# Exploring a minibinder for a bacterial amino acid-binding protein

The starting design is a 63-residue minibinder. Its second strand pairs with a target strand through backbone hydrogen bonds, while its first helix lies against a neighbouring target helix. All structures and binding outcomes here are inferred by computation, not observed in experiments.

Target, a bacterial amino acid-binding protein: MKIYQLSVFLENRPGALVEPIRLLAAAEINLDVIVLVDSTEFGILRLIIRDWRCALDLLQSAGCAVNVVELVAVGAVDEPGGLARVLEAIEPAGVNVEYMFGFGRAQGGAAALMLRFDDPDRALAALANAQIDILSIDDLLPQED

Starting binder: EIVVDVFKKNGKLILVVELQKNDKKKLIQIAELMEKFIKDPELKKNPEKMKKLFKEEVEEIEQ

Backbone model:
């Protein structure tokens, strides 16, 4: 029930963002979420991909600096108190939230919140115990034929 | 349907594009657009303006 994100560290040069995307497109790997984090010092491209192992191998073979990050996805957070409920559920476990980001689903579904924890297994246990809606990759990225 | 957001958090500019299933050409066009927008120093000063323009151009790509 973990979501695997690829984090691609971008050089500060023309085409650095487009090159990994072009490689994935040429290999016909579907990309479902693209997050670009840009700062004065560096850029990070965060990708959520169903076939993340194939994508990782492809990008590493091409010389990209890429890490795999384990995320937890939770649903039903766009209602009042939804975020507070998640934070309260994980408090007893003492896990640290490294970062989080949210977005709506492209098909008009409920908003999903992606969270990075220092200890995702402990976080998953705490969230499940509090009956928080934990989303799988199939929940986030419904397959289409 | 595509979902777009642009905002600043902790001094970092964050661009988000949610795609369902896209063909190769549209995906490359969106990536080129993202790079164009983050390289524009005047747009980076105004995330709300960047979000509006980025969303409009992304929607044109999807049409």
């Amino acid at each position: 029930m973990k979501i695997y994100q690829l984090s691609v560290f971008l050089e500060n040069r023309p085409g650095a963002l487009v090159e990994p995307i072009r490689l994935l497109a040429a290999a016909e790997i579907n990309l479902d979420v693209i997050v670009l984090v840009d700062s004065t010092e560096f850029g990070i491209l965060r990708l959520i991909i169903r076939d993340w192992r194939c994508a990782l191998d492809l990008l590493q073979s091409a010389g990209c600096a890429v890490n795999v990050v384990e995320l937890v996805a939770v649903g039903a957070v766009d209602e009042p108190g939804g975020l507070a409920r998640v934070l309260e559920a994980i408090e007893p476990a003492g896990v640290n939230v490294e970062y989080m980001f949210g977005f709506g689903r492209a098909q008009g579904g409920a908003a999903a919140l992606m969270l990075r924890f220092d200890d995702p297994d402990r976080a998953l246990a705490a969230l499940a115990n509090a009956q928080i809606d934990i989303l799988s990759i199939d929940d986030l990225l419904p397959q289409e034929d | 349907e595509i979902v777009v957001d642009v905002f600043k958090k902790n001094g970092k500019l964050i661009l988000v594009v949610e795609l369902q299933k896209n063909d190769k050409k549209k995906l490359i066009q969106i990536a080129e657009l993202m790079e164009k927008f983050i390289k524009d120093p005047e747009l980076k000063k105004n995330p709300e303006k960047m979000k509006k323009l980025f969303k409009e151009e992304v929607e044109e790509i999807e049409q």

Each mutant is built on the best design so far, and mutations always refer to the binder.

## 1. E1A, K21A, E32D

Q: Binder E32 touches target V18 and forms a salt bridge with R22; E1 and K21 contribute little contact. Is this mutant predicted to bind worse than the starting design?

A: Yes, worse, with no reliable placement on the target. The three mutations cannot be judged separately.

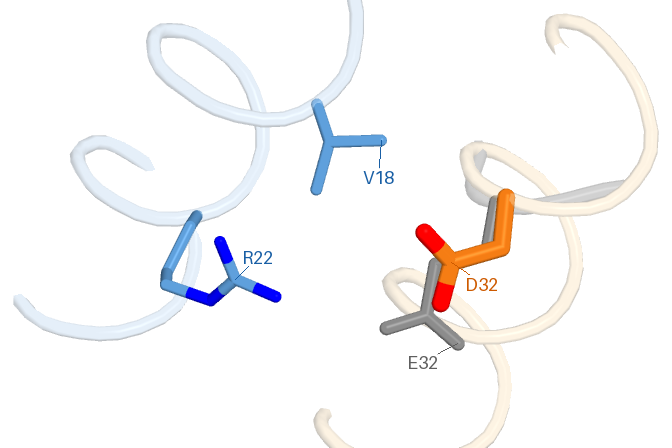
E32D near target V18 and R22, with the old side chain gray, the new one orange and target residues blue. Throughout, dashed lines are the polar contacts of just the one model drawn; the text follows the consensus of the predictions, so the two can differ.

## 2. L27E, I28L, E32M

Q: These helix positions meet target I21 and L31, R22 and A25, and V18 and R22, respectively. Would the mutant bind more weakly or more strongly?

A: More weakly, the prediction suggests, and its position is uncertain. Putting charge against hydrophobic residues and removing the salt bridge could both hurt.

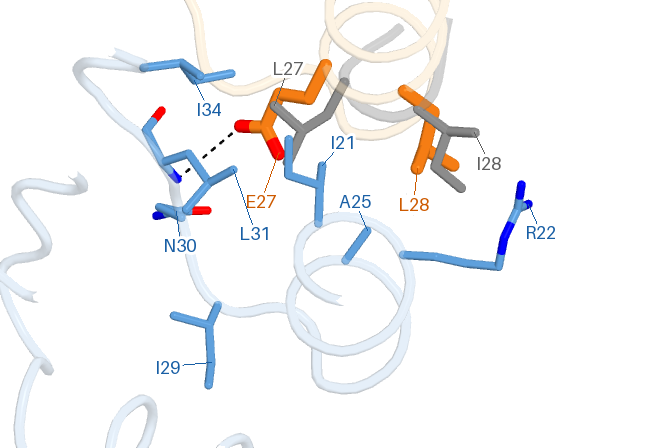
L27E and I28L near target I21, R22, A25 and L31.

## 3. K39R

Q: Binder K39 only grazes target N12 and R13. How does K39R stack up in predicted binding?

A: Ahead, so it is carried forward. Arginine rests against target P14, and binder E35 gains hydrogen bonds to the backbone of target L17 and V18. The broad guanidinium group may help seat this end of the helix.

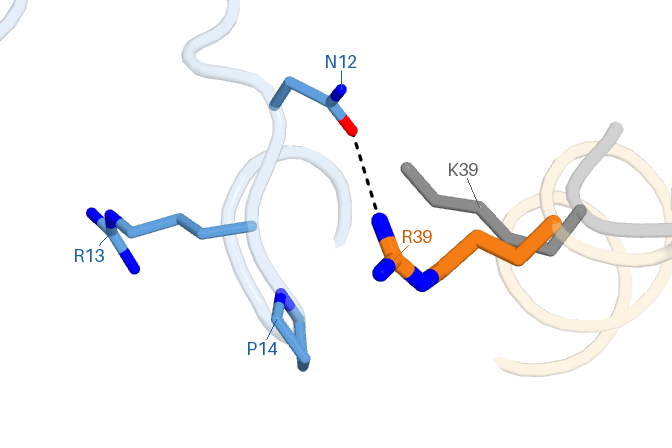
K39R beside target N12, R13 and P14.

## 4. V3E, L19F, K24Q

Q: Binder V3 brushes target R105 and A106, L19 touches L31 and D32, and K24 touches A25. Is this mutant expected to bind worse than the best design so far?

A: Yes, worse. E3 meets target R105, F19 reaches I34, and Q24 hydrogen-bonds to the L31 backbone. These new contacts do not explain the decline.

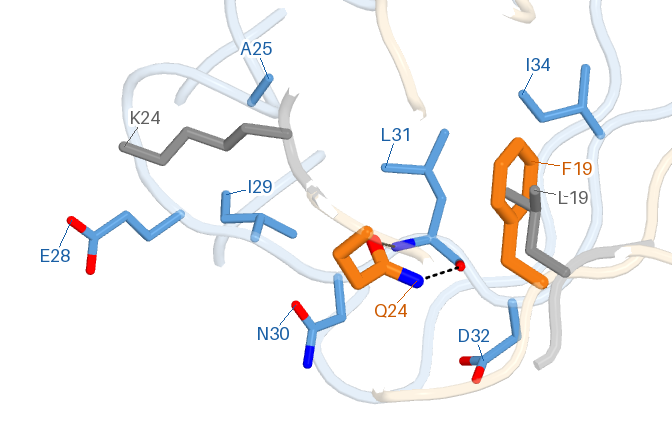
L19F and K24Q near target A25, N30, L31, D32 and I34.

## 5. L19F

Q: Binder L19 lies against target L31 and pairs with D32. Would L19F alone weaken or strengthen predicted binding?

A: Probably neither, so leucine stays. Phenylalanine keeps the backbone pairing and trades target L31 for I34, apparently an even hydrophobic exchange.

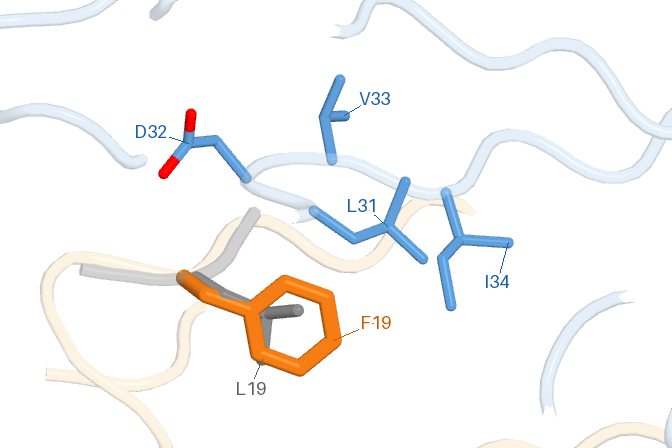
L19F beside target L31, D32 and I34.

## 6. K9M, K12Y, E35Y

Q: Binder K9 grazes target M100, K12 touches V37, and E35 hydrogen-bonds to the backbone of G15, L17 and V18. How does this mutant compare in modelled binding?

A: Far behind, without a dependable pose. Losing glutamate's hydrogen bonds is a plausible cause, though not isolated here.

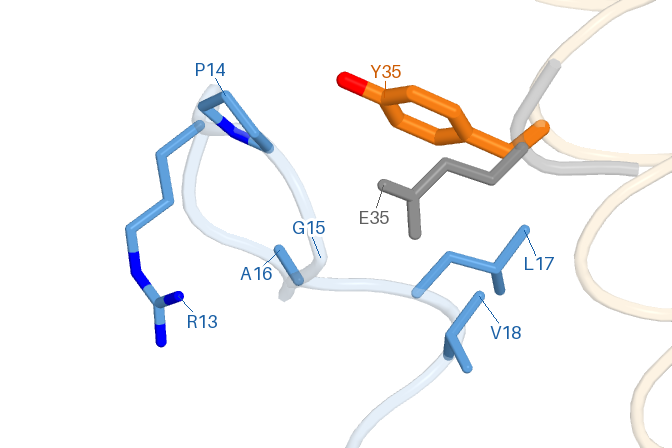
E35Y near target G15, L17 and V18.

## 7. K24Q

Q: Binder K24 rests on target A25. Is K24Q alone predicted to bind worse?

A: Yes, far worse. Glutamine still touches A25, but binder M34 loses its contact with target L17, and E35 its hydrogen bond there. The helix may sit less well, although the local contacts hardly explain so large a drop.

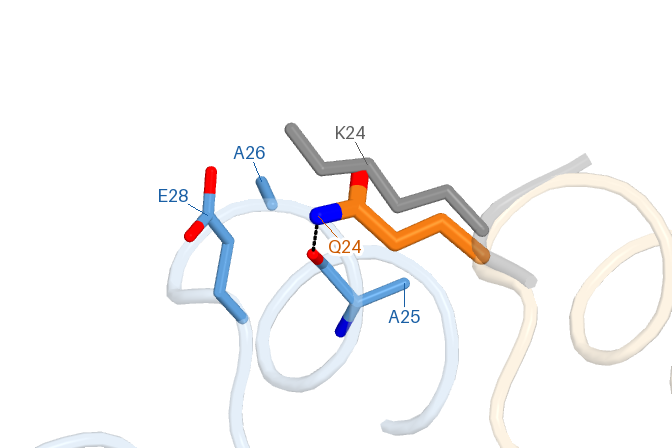
K24Q near target A25, A26 and E28.

## 8. L27Q

Q: Binder L27 nestles against target I21, A25 and L31. Would L27Q be expected to bind more weakly or more strongly?

A: Much more weakly. Glutamine hydrogen-bonds to the target L31 backbone but leaves I21 and A25, and the binder shifts. A polar amide probably suits this hydrophobic patch poorly.

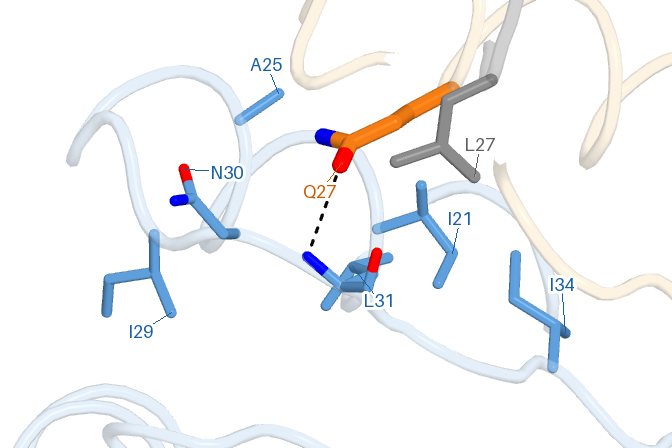
L27Q near target I21, A25 and L31.

## 9. L19H

Q: Binder L19 packs against target L31 and D32. Where does L19H stand in predicted binding?

A: Behind. Backbone pairing survives, but the packing disappears, as do binder E35's bonds to target L17 and V18. Since phenylalanine is tolerated, polarity seems a likelier problem than the ring.

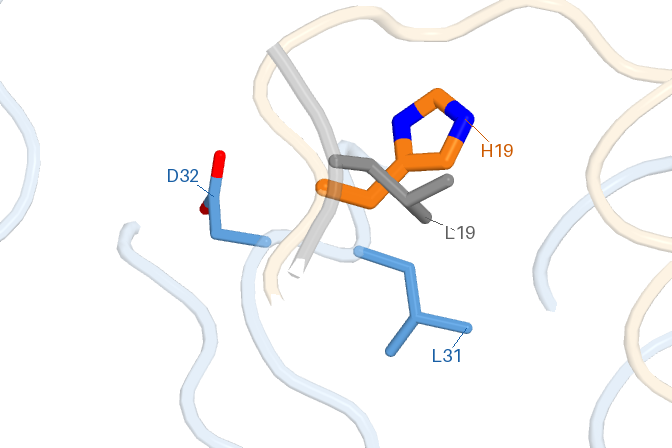
L19H beside target L31 and D32.

## 10. E35K

Q: Binder E35 hydrogen-bonds to the backbone where the target helix begins. Is E35K computed to bind worse?

A: Yes, far worse, and it cannot be placed with confidence. A helix's first turn exposes NH groups and a partial positive charge, which should suit a carboxylate and disfavor lysine.

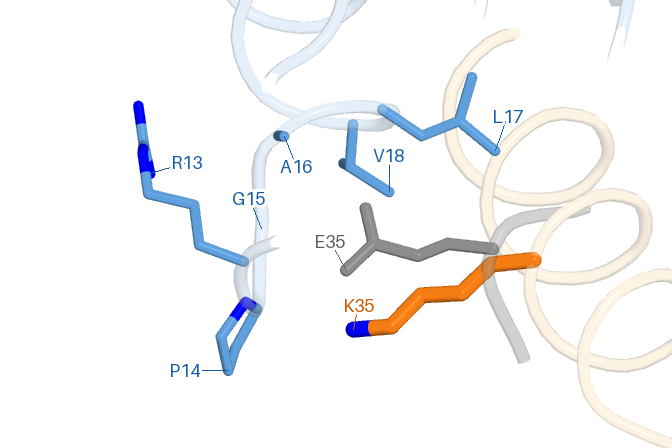
E35K near target G15, L17 and V18.

## 11. E35L

Q: Binder E35 also packs against target P14, G15, L17 and V18. Would E35L weaken or strengthen predicted binding?

A: It would weaken it greatly, again leaving no trustworthy pose. Leucine's side chain accepts no hydrogen bonds, so hydrophobic packing apparently cannot replace the helix cap.

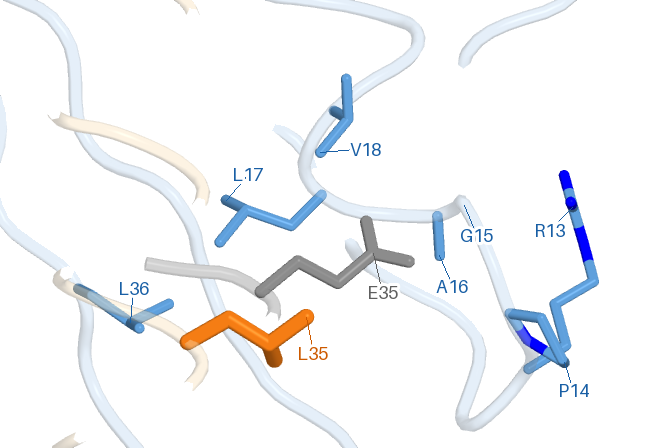
E35L near target P14, G15, L17 and V18.

## 12. K24R, E32A, I38S

Q: Binder K24 touches target A25, E32 pairs with R22, and I38 covers L36 and D38. How does this mutant stack up in modelled binding?

A: Behind. R24 adds contact with target A26, but A32 loses the salt bridge and S38 scarcely reaches its neighbours. Those losses may outweigh the gain.

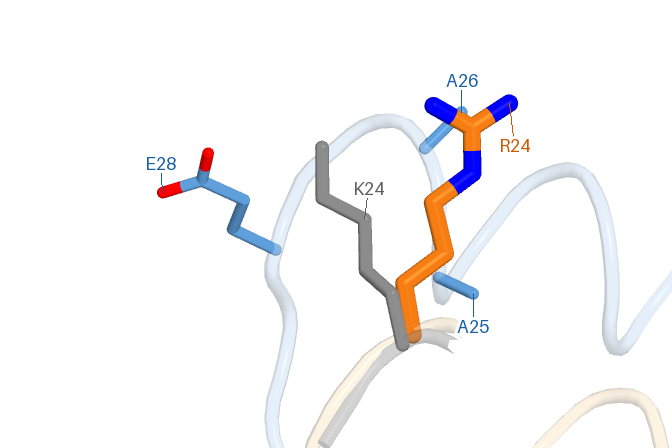
K24R near target A25, A26 and E28.

## 13. I14L, Q20L, R39Q

Q: Binder I14 skims target V35 and L36, Q20 has no stable partner, and R39 rests on P14. Is this mutant predicted to bind worse?

A: Yes, far worse. L14 reaches target V37, but L20 makes only glancing contact and Q39 largely lets go of P14. Losing arginine may matter, given its earlier benefit.

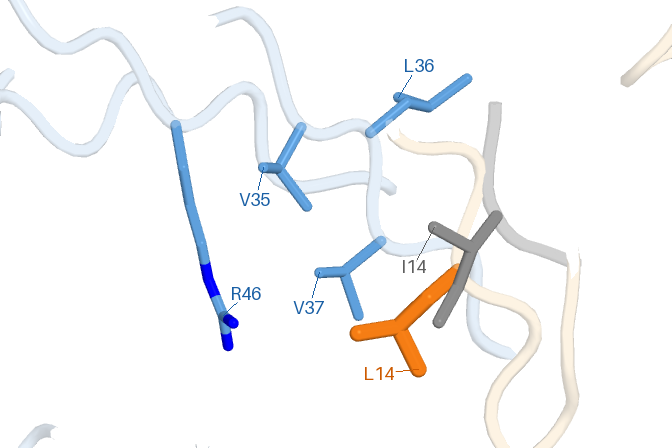
I14L near target V35, L36 and V37.

## 14. I28D, A31Y, R39Y

Q: Binder I28 meets target R22 and A25, A31 faces V18 and I21, and R39 touches P14. Would this mutant bind more weakly or more strongly?

A: Much more weakly, by prediction, with no convincing placement. Tyrosine may crowd the space at binder position 31, and aspartate removes a hydrophobic side chain, but neither is tested alone.

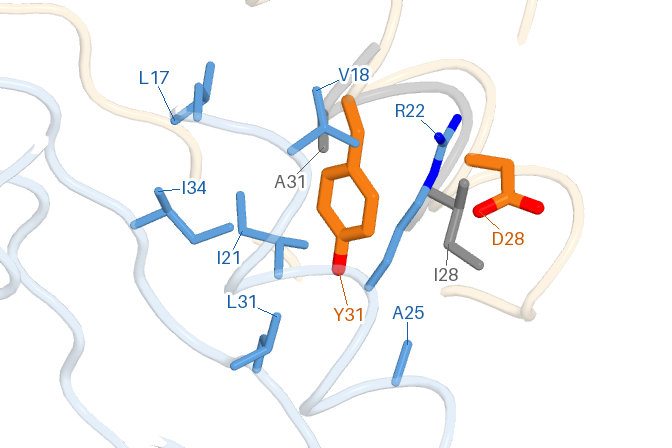
A31Y and I28D near target V18, I21, R22 and A25.

## 15. L13I, E18Q, Q20G

Q: Binder L13 pairs with target D38, E18 touches V33 and hydrogen-bonds to the R105 and A106 backbone, and Q20 lacks a steady partner. How does this mutant compare in predicted binding?

A: Ahead, and all three mutations are kept. I13 preserves the pairing, Q18 moves onto target F103, G20 brushes N30, and binder I14 regains target V37. Isoleucine's preference for strands might help, but the credit cannot be divided.

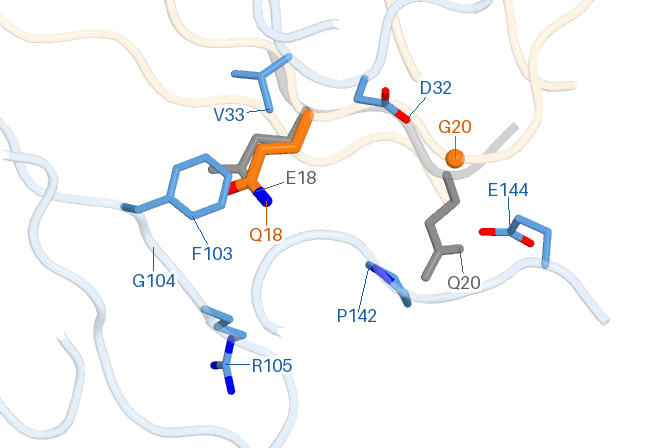
E18Q and Q20G near target D32, V33, F103 and R105.

## 16. L15A, A31V, I38A

Q: Binder L15 pairs with target L36, A31 faces V18 and I21, and I38 covers L36 and D38. Is this mutant expected to bind worse?

A: Yes, far worse. V31 adds target L17, but A38 hardly reaches the target, and binder L27 and I28 leave target A25. Valine may push the helices apart while the alanines thin the packing.

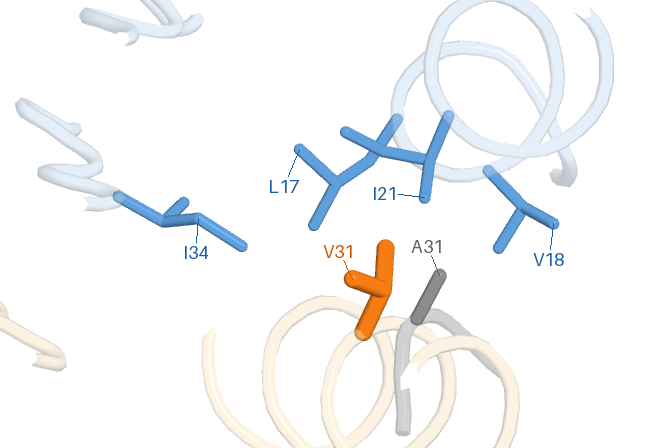
A31V near target L17, V18 and I21.

## 17. L15M, K24Q, L27V

Q: Binder L15 pairs with target L36, K24 touches A25, and L27 contacts I21, A25 and L31. Would this mutant weaken or strengthen predicted binding?

A: It would strengthen it, so all three are carried forward. M15 adds packing against target L36, Q24 reaches E28, and binder Q18 hydrogen-bonds to the target G104 backbone. V27 makes only light contact. K24Q fared badly alone, so its effect seems to depend on the surrounding sequence.

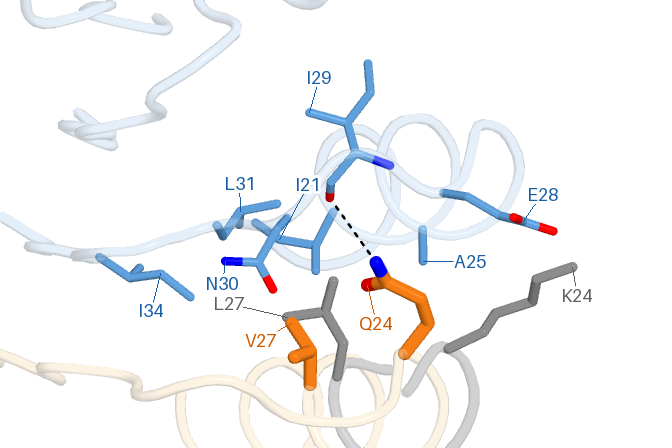
K24Q and L27V near target I21, A25, E28 and L31.

## 18. V16L, G20N, E32D

Q: Binder V16 touches target V35, G20 grazes N30, and E32 pairs with R22. Where does this mutant stand in modelled binding?

A: Roughly level, so it is not adopted. L16 adds target F101 and N20 bonds to the D32 backbone, for no clear gain. The salt bridge survives, suggesting either acid can serve at binder position 32.

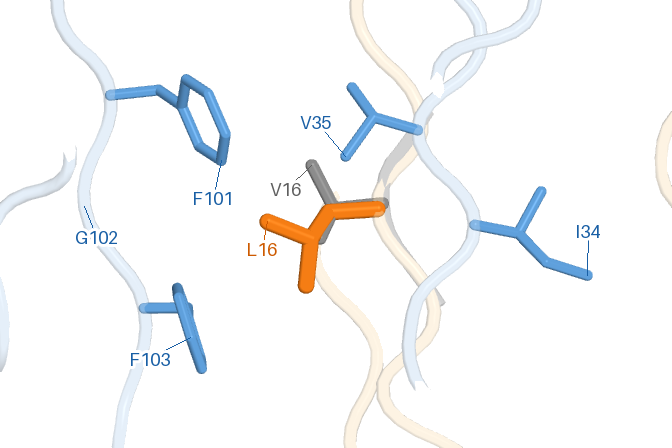
V16L near target V35 and F101.

## What the target wants

The best design is mutant 17, carrying L13I, L15M, E18Q, Q20G, K24Q, L27V and K39R. It is predicted to bind far better than the start, with a confidently modelled interface.

Final binder: EIVVDVFKKNGKIIMVVQLGKNDQKKVIQIAELMEKFIRDPELKKNPEKMKKLFKEEVEEIEQ

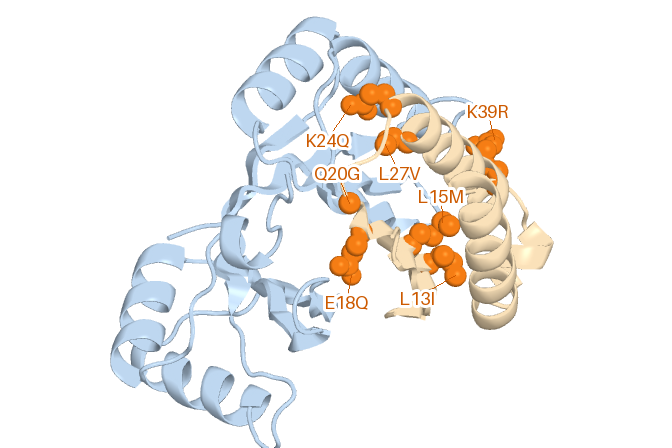
The final complex, with the target pale blue, the binder pale orange and changed side chains as orange spheres.

The predictions favor a binder strand whose positions 13, 15, 17 and 19 pair with target D38, L36, I34 and D32, with leucine or phenylalanine at binder 19. On the binder helix, they most clearly favor E35 capping the target helix and R39 against target P14. Less directly, they support an acid at binder 32 facing target R22, alanine at 31, and hydrophobic side chains at 27, 28 and 38.

They disfavor replacing binder E35, placing polar residues at 19 or 27, and making K24Q on its own. Enlarging position 31 or shrinking 38 also looks risky, though both are tested only alongside other mutations.